Side chain replacements in a minibinder against a DUF6950 protein

The target is a DUF6950 domain-containing protein from Rhodobacterales, and the sequence used here may be just one domain of it. Its binding site combines helices and loops, with charged side chains lying beside aromatic ones. The binder is a minibinder of 77 residues.

Target sequence: MTIAPERRPDWRERLRTYVLSNLSVPFRPGQHDCALFVAGAVREMTGHDFGKGWRGKYRSIKAGEALAQERGYDDHEAIFSRHLDPVEPSFARVGDVAAVETEAGTALGIVQGEAVYVLHVGGMAIVPREQMTRAYRV

Starting binder sequence: SPAARKAQFLQDQAARIDRLYDRLERLKPQGARAAAEMRRIRAKITRLERHLDWILTLDPDAFVRYMRTGEHLAVLR

In silico complex, binder last:
Amino acid sequence: MTIAPERRPDWRERLRTYVLSNLSVPFRPGQHDCALFVAGAVREMTGHDFGKGWRGKYRSIKAGEALAQERGYDDHEAIFSRHLDPVEPSFARVGDVAAVETEAGTALGIVQGEAVYVLHVGGMAIVPREQMTRAYRV
Amino acid sequence: SPAARKAQFLQDQAARIDRLYDRLERLKPQGARAAAEMRRIRAKITRLERHLDWILTLDPDAFVRYMRTGEHLAVLR
């Protein structure tokens, strides 16, 4: 059953402020990683926090993956995909959750118009929206 | 207040952009017959979003001064 969190009236300002405040924050598993960046953005737009219960619970990528499997998620994307309606990538709009395939596997990001913002191990990446393979409505 | 006016404008424009995306989704099943209209709508969405991104950089007093010029009307058309 999908969760349908509603965007706050001022979601656009909140999202912009959040993304800007994260542009230079380094990747740190369990504090600032691709899934937690996305969860924070959704929290700013809607008040609903998919990252609740995850922050501070792991300190490495491997530990995060192990924790997800322990909690019955196939991967970190499932934290969002179980609860948000899928959207065709060509109709994803600012604020939607995006999945992008990389050499290191699936990364999550936030749609920002013509780009997807992804927090990966090297920091914030700005990826063309055409690389998005799946999207989820926020 | 200037802050309230900026917030209302942003909310109204976000709703307008949402309606344009809704129209794109309704047009998609028509395939090639809707392609030209869909291209025009996508271009309008891009223009409106870029304008909002710039407006978001304005403090509330600057926003009110900008709105008095009427320059925003050309973008909204």

The starting binder meets the target mainly through two helices. On the first, Leu10, Gln11 and Ala14 rest against the target's Glu13, Pro9 and Trp11, respectively. Further along, Asp18, Asp22 and Glu25 form salt bridges with target Arg93, Tyr21 lies against that same arginine, and Leu24 and Glu25 touch target Phe91. On the second helix, Leu52, Asp53 and Leu56 meet the patch formed by target Arg12, Glu13 and Arg16, while Arg42 hydrogen bonds to the backbone of target Ser90 and Arg50 pairs with target Glu114.

Every structure here is computed, and every effect comes from comparing predicted interfaces, with nothing measured. Each mutant is made from the best design so far and judged against it.

Might a mutant carrying Arg33Ala and Glu49Asn be expected to bind the target more poorly?

Prediction: Yes, much poorer binding is expected. Both positions are on the binder's second helix. Arg33 has no lasting contact with the target, and Glu49 only grazes target Arg12, Val94 and Gly113, yet the mutant cannot be placed reliably on the target. Losing a negative charge near Arg12 could matter, but the two replacements come together, so neither can be singled out. We keep the starting design.

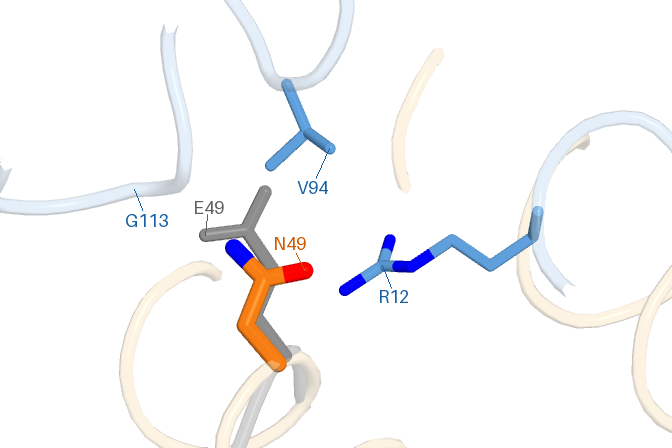
Glu49Asn laid onto the earlier design's pose, with the old side chain in gray, the new one in orange, and target Arg12, Val94 and Gly113 in blue. These views use one predicted model apiece and draw its polar contacts as dashes; only those that persist from model to model count as bonds in the text.

Is Leu56Ile something we would regret ordering, as far as binding goes?

Prediction: Probably, since modelled binding gets worse. Leu56, on the second helix, lies against target Glu13 and Arg16, and with isoleucine there the binding arrangement becomes uncertain. Isoleucine is just as greasy but branches closer to the backbone, which suggests that shape matters here. Leucine stays.

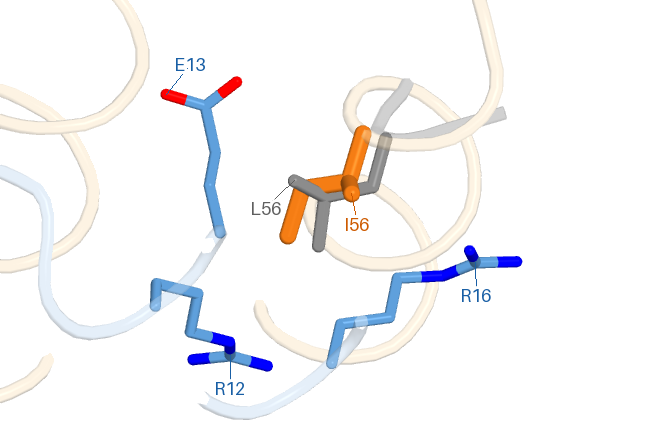
Leu56Ile laid onto the earlier design's pose, beside target Arg12, Glu13 and Arg16.

It may sound a basic question, but what does Glu49Val do to affinity for the target?

Prediction: It sharply reduces the expected affinity. The glutamate's light touch on target Arg12, Val94 and Gly113 gives way to a complex with no dependable arrangement. This time position 49 changes alone, so it matters more than its sparse contacts would imply. Valine and asparagine both lack the negative charge and both favor a helix less than glutamate does, and either property could be responsible. We keep Glu49.

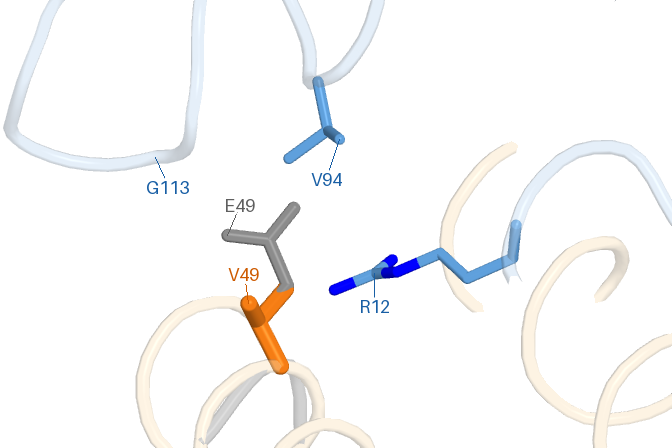
Glu49Val superimposed on the earlier design's pose, with target Arg12, Val94 and Gly113.

What is the verdict on Ala7Arg together with Met38Asn?

Prediction: Favorable, as computed binding improves. Position 7, early in the first helix, only brushes target Glu13, whether it holds alanine or arginine. On the second helix, Met38 rests on target Phe91, whereas Asn38 finds no steady partner. The binder's loop residue Lys28 also loses its salt bridge to target Glu88 and its contact with Phe91. An arginine may suit the acidic neighborhood of target Asp10 and Glu13, but the contacts do not explain the gain, and this mutant cannot tell us which replacement supplies it. Both are carried forward.

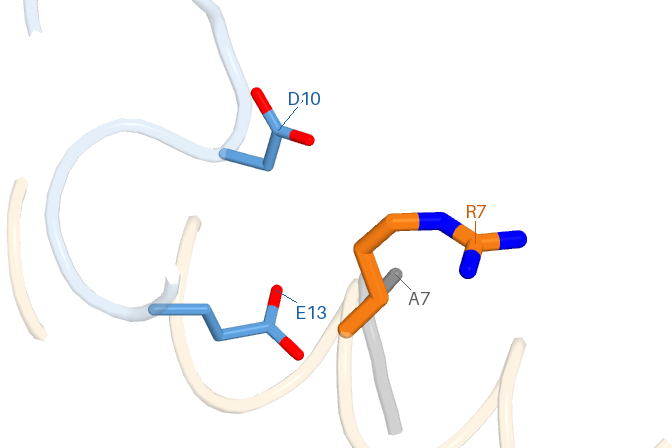
Ala7Arg, shown with target Asp10 and Glu13.

How would you describe the impact on binding of Leu24Lys combined with Leu56Glu?

Prediction: Strongly negative, most likely. Leu24 on the first helix sits against target Phe91, and Leu56 on the second against target Glu13 and Arg16. With both made charged, no convincing complex emerges. A charge is costly to shield from water, and a glutamate at 56 might also be repelled by Glu13, though we cannot divide the blame between the replacements. Both leucines remain.

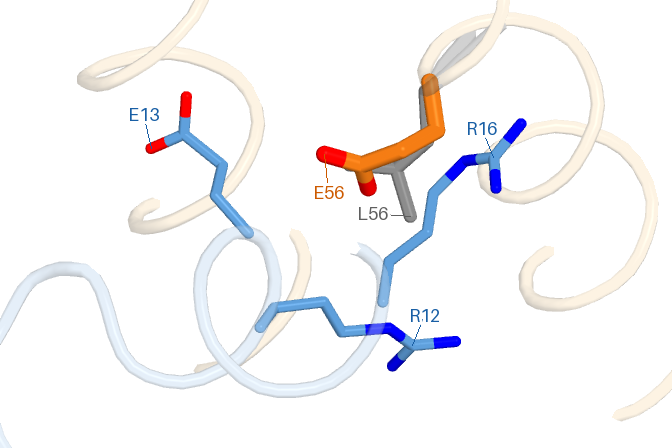
Leu56Glu laid onto the earlier design's pose, near target Arg12, Glu13 and Arg16.

Should we expect the Leu10Phe mutant to bind more poorly?

Prediction: Yes, far poorer binding is expected. Leu10, on the first helix, nestles against target Glu13, but the phenylalanine mutant has no trustworthy placement. The side chain is still hydrophobic, so a reasonable inference is that a large, rigid ring fits this spot less well than leucine. The replacement is dropped.

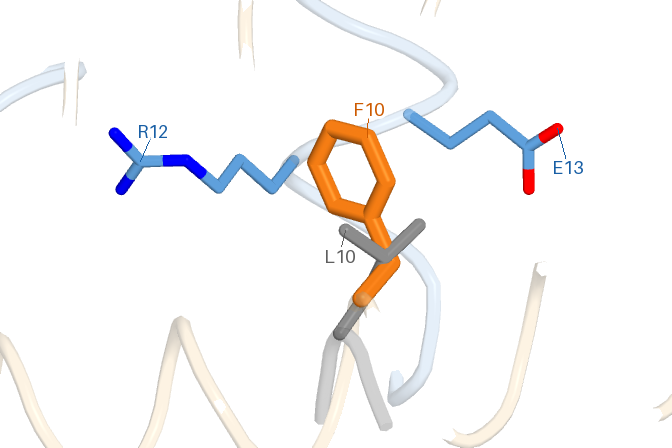
Leu10Phe, shown with target Arg12 and Glu13.

Would we regret ordering Leu52Ile?

Prediction: Not really, as modelled binding is about the same. At this second-helix position, leucine and isoleucine both lean on target Arg12. Elsewhere, binder Glu49 gains a salt bridge to Arg12 while binder Glu25 loses one to target Arg137, and these shifts may offset each other. Notice that the same exchange is costly at position 56, just one helical turn away. With nothing gained, we keep Leu52.

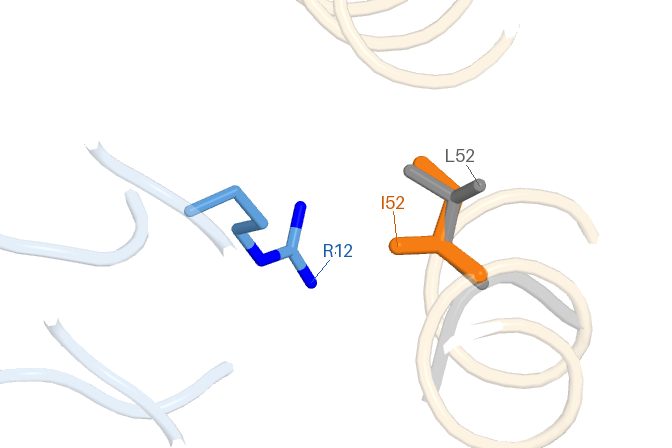
Leu52Ile, shown with target Arg12.

Forgive a simple question, but what does Tyr21Phe do to affinity?

Prediction: It raises the predicted affinity. Tyr21, on the first helix, lies against target Arg93. Phenylalanine keeps that contact and also meets target Phe91, while binder Leu56 picks up a contact with target Arg12. The only chemical difference is the missing hydroxyl group, so the less polar ring plausibly settles more easily between the arginine and its aromatic neighbor. Phe21 joins the best design so far.

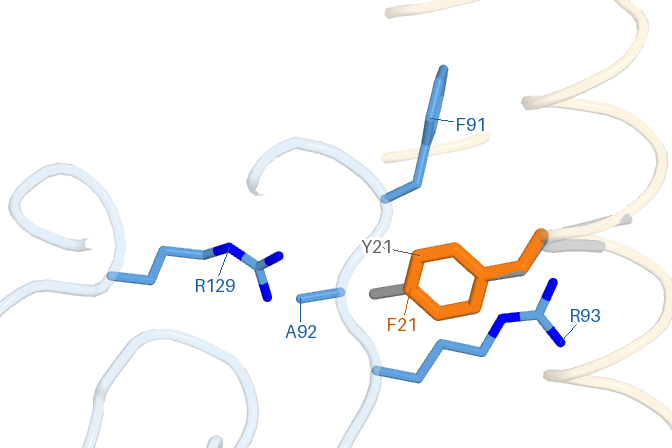
Tyr21Phe, shown with target Phe91, Ala92, Arg93 and Arg129.

What verdict would you give on Leu10Lys?

Prediction: Unfavorable, with much weaker binding expected. Leucine at this first-helix position rests on target Glu13, and you might imagine a lysine forming a salt bridge there. Instead, the binder's position on the target becomes uncertain. Taken with the phenylalanine result, this suggests that the spot needs a nonpolar side chain of about leucine's size. Even a glutamate offers a short stretch of hydrocarbon to lie against. Leu10 is retained.

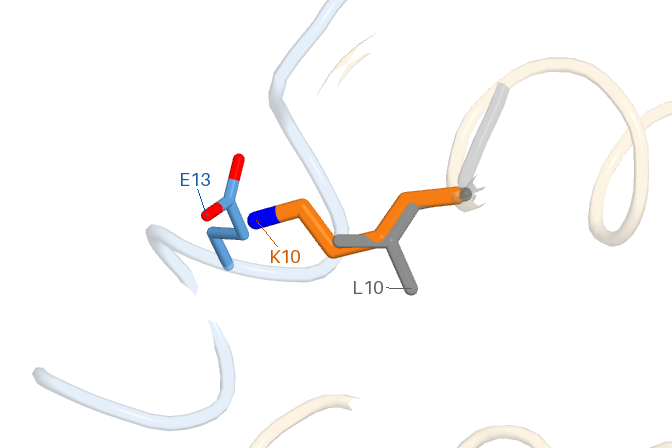
Leu10Lys superimposed on the earlier design's pose, beside target Glu13.

How would you describe the effect of Leu56Ser together with Thr57Leu?

Prediction: Very negative for binding, most likely. On the second helix, Leu56 now spans target Arg12, Glu13 and Arg16, while Thr57 only skims Arg16. The double mutant yields no reliable complex. Serine is probably too small and polar to cover that patch, and a leucine next door does not rescue the design, although Thr57Leu could also do harm of its own. Neither is kept.

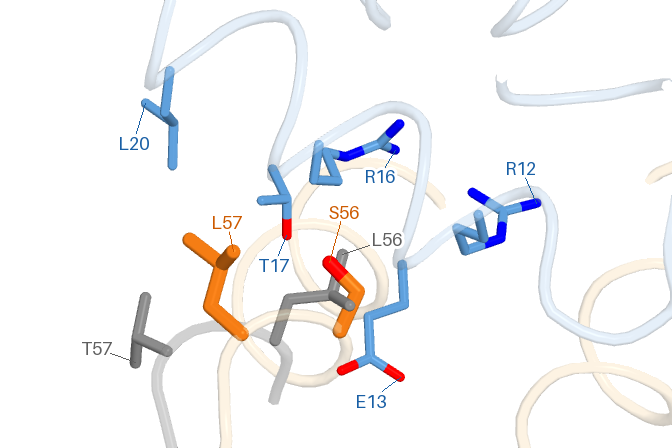
Leu56Ser and Thr57Leu, shown with target Arg12, Glu13, Arg16, Thr17 and Leu20.

Might the Glu25Asp mutant be expected to hold the target less well?

Prediction: Yes, a large loss of binding is expected. Glu25, late in the first helix, lies against target Phe91 and forms salt bridges with target Arg93 and Arg137. With aspartate, no well-defined arrangement is found. The charge is unchanged but the side chain is one carbon shorter, so reach seems to be what counts, perhaps both for meeting the arginines and for covering the ring. Glu25 stays.

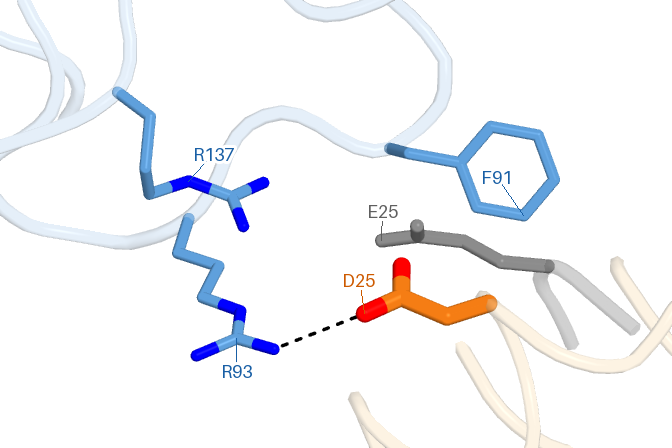
Glu25Asp, shown with target Phe91, Arg93 and Arg137.

Is Ala14Ser an order we would come to regret?

Prediction: No, it improves computed binding. In the best design so far, Ala14 on the first helix makes only glancing contact with target Trp11. Serine adds a hydroxyl that hydrogen bonds to target Arg12. Binder Gln11 also gains a hydrogen bond to the backbone of target Pro9, while binder Asp53 loses its salt bridge with Arg12. The new hydrogen bonds, obtained with little added bulk, appear to outweigh that loss. Ser14 is carried forward.

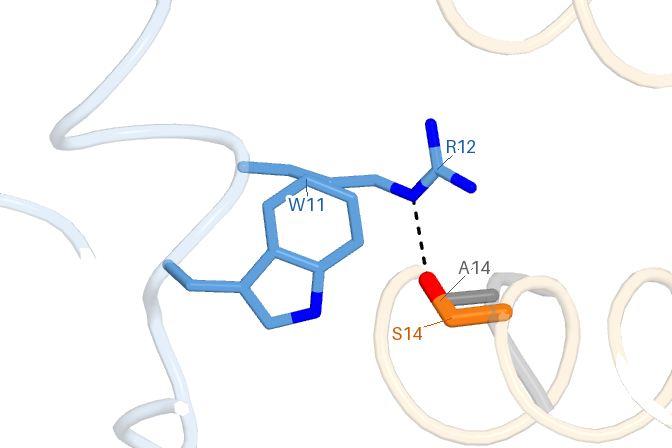
Ala14Ser, shown with target Trp11 and Arg12.

To ask it plainly, what does Asn38Met, which restores the starting residue, do to affinity?

Prediction: It leaves the expected affinity about where it is. Neither side chain at this second-helix position now holds a steady contact with the target. Binder Lys28 regains its contacts with target Glu88 and Phe91, and binder Thr46 comes to touch target Glu114, all without clear benefit. This suggests that Ala7Arg supplies the gain in the earlier pair, though the binder has since changed at other positions. We stay with Asn38.

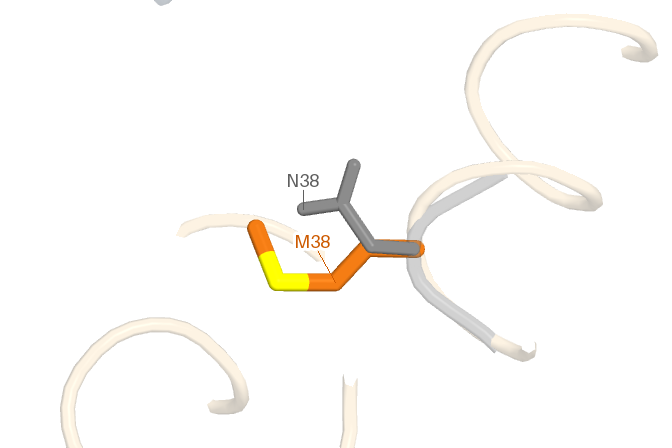
Asn38Met, with no target residue close enough to be drawn.

And the verdict on Lys28Ser?

Prediction: Neutral, with modelled binding essentially unchanged. In the best design so far, Lys28 sits in the loop after the first helix with no persistent hold on the target, and serine has none either. This fits the idea that the lysine's contacts in other versions contribute little. Lys28 is left in place.

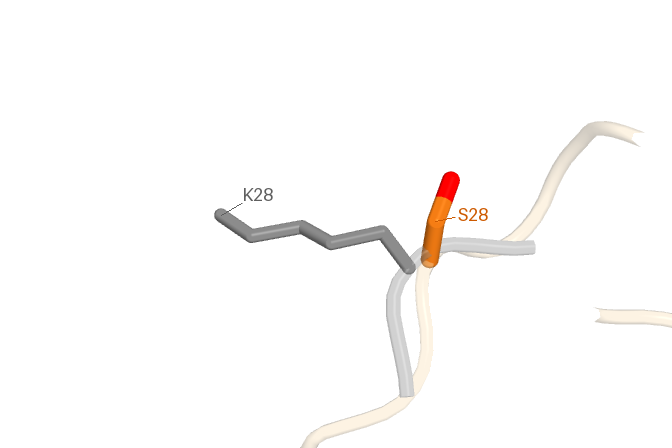
Lys28Ser, with no target residue near enough to appear.

How would you judge the impact of Leu56Asp on binding?

Prediction: Severely negative, most likely. The second-helix leucine covers target Arg12, Glu13 and Arg16, whereas the aspartate mutant cannot be positioned with any assurance. The nearby arginines might seem to invite an acid, but every mutant that alters Leu56 fares worse, even the one with isoleucine. The likeliest reading is that leucine's nonpolar shape fits the hydrocarbon stems of these charged residues. We keep Leu56.

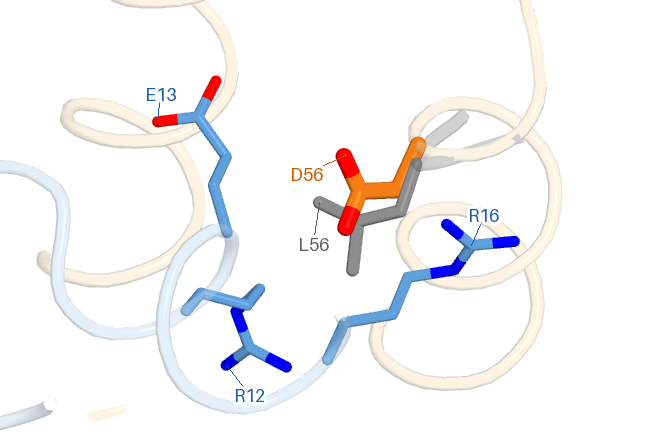
Leu56Asp laid onto the earlier design's pose, with target Arg12, Glu13 and Arg16.

Would you expect the Asp18Glu mutant to bind more poorly?

Prediction: Yes, poorer binding is expected. Asp18, on the first helix, forms a salt bridge with target Arg93. Glutamate keeps the bridge and also lies against the arginine, so the contacts do not account for the loss. Perhaps the longer side chain has to bend awkwardly toward a partner that aspartate already reaches. Asp18 stays.

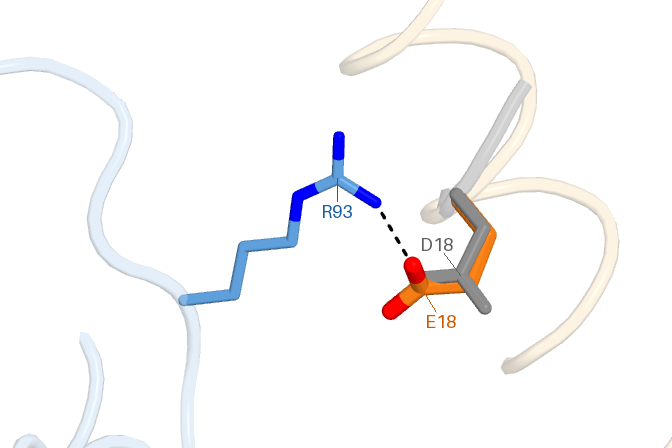
Asp18Glu, shown with target Arg93.

The best design overall carries Ala7Arg, Ala14Ser, Tyr21Phe and Met38Asn. It is predicted to bind far better than the starting design, and its interface is modelled with confidence.

Final binder sequence: SPAARKRQFLQDQSARIDRLFDRLERLKPQGARAAAENRRIRAKITRLERHLDWILTLDPDAFVRYMRTGEHLAVLR

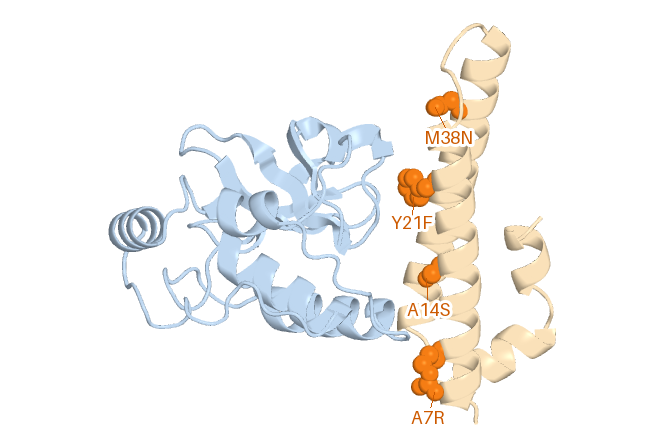
The whole final complex, with the target in pale blue, the binder in pale orange, and the side chains that differ from the start as orange spheres.

So what does this target want from a binder? Around target Phe91 and Arg93, the predictions favor nonpolar side chains bordered by acids. The binder's Phe21 touches both residues and does better than tyrosine, Leu24 lies on Phe91, and Asp18, Asp22 and Glu25 pair with Arg93. Length matters among the acids, with aspartate preferred at 18 and glutamate strongly preferred at 25.

Around target Arg12, Glu13 and Arg16, the predictions favor leucine at binder positions 10 and 56, either leucine or isoleucine at 52, and a small hydrogen-bonding serine at 14. Arginine at 7, which rests on target Asp10 in the final design, probably helps, and Glu49 is worth keeping despite its faint contacts. Binder Gln11, Arg42 and Arg50 complete the interface at target Pro9, Ser90 and Glu114, although no mutant tests them, while positions 28 and 38 tolerate the alternatives tried.

The predictions disfavor putting charged or polar residues in place of the leucines at 10 and 56, a bulky ring at 10, isoleucine at 56, and valine at 49. Although this surface is rich in charges, they favor fitting the shape and reach of each side chain to its spot over simply offering an opposite charge.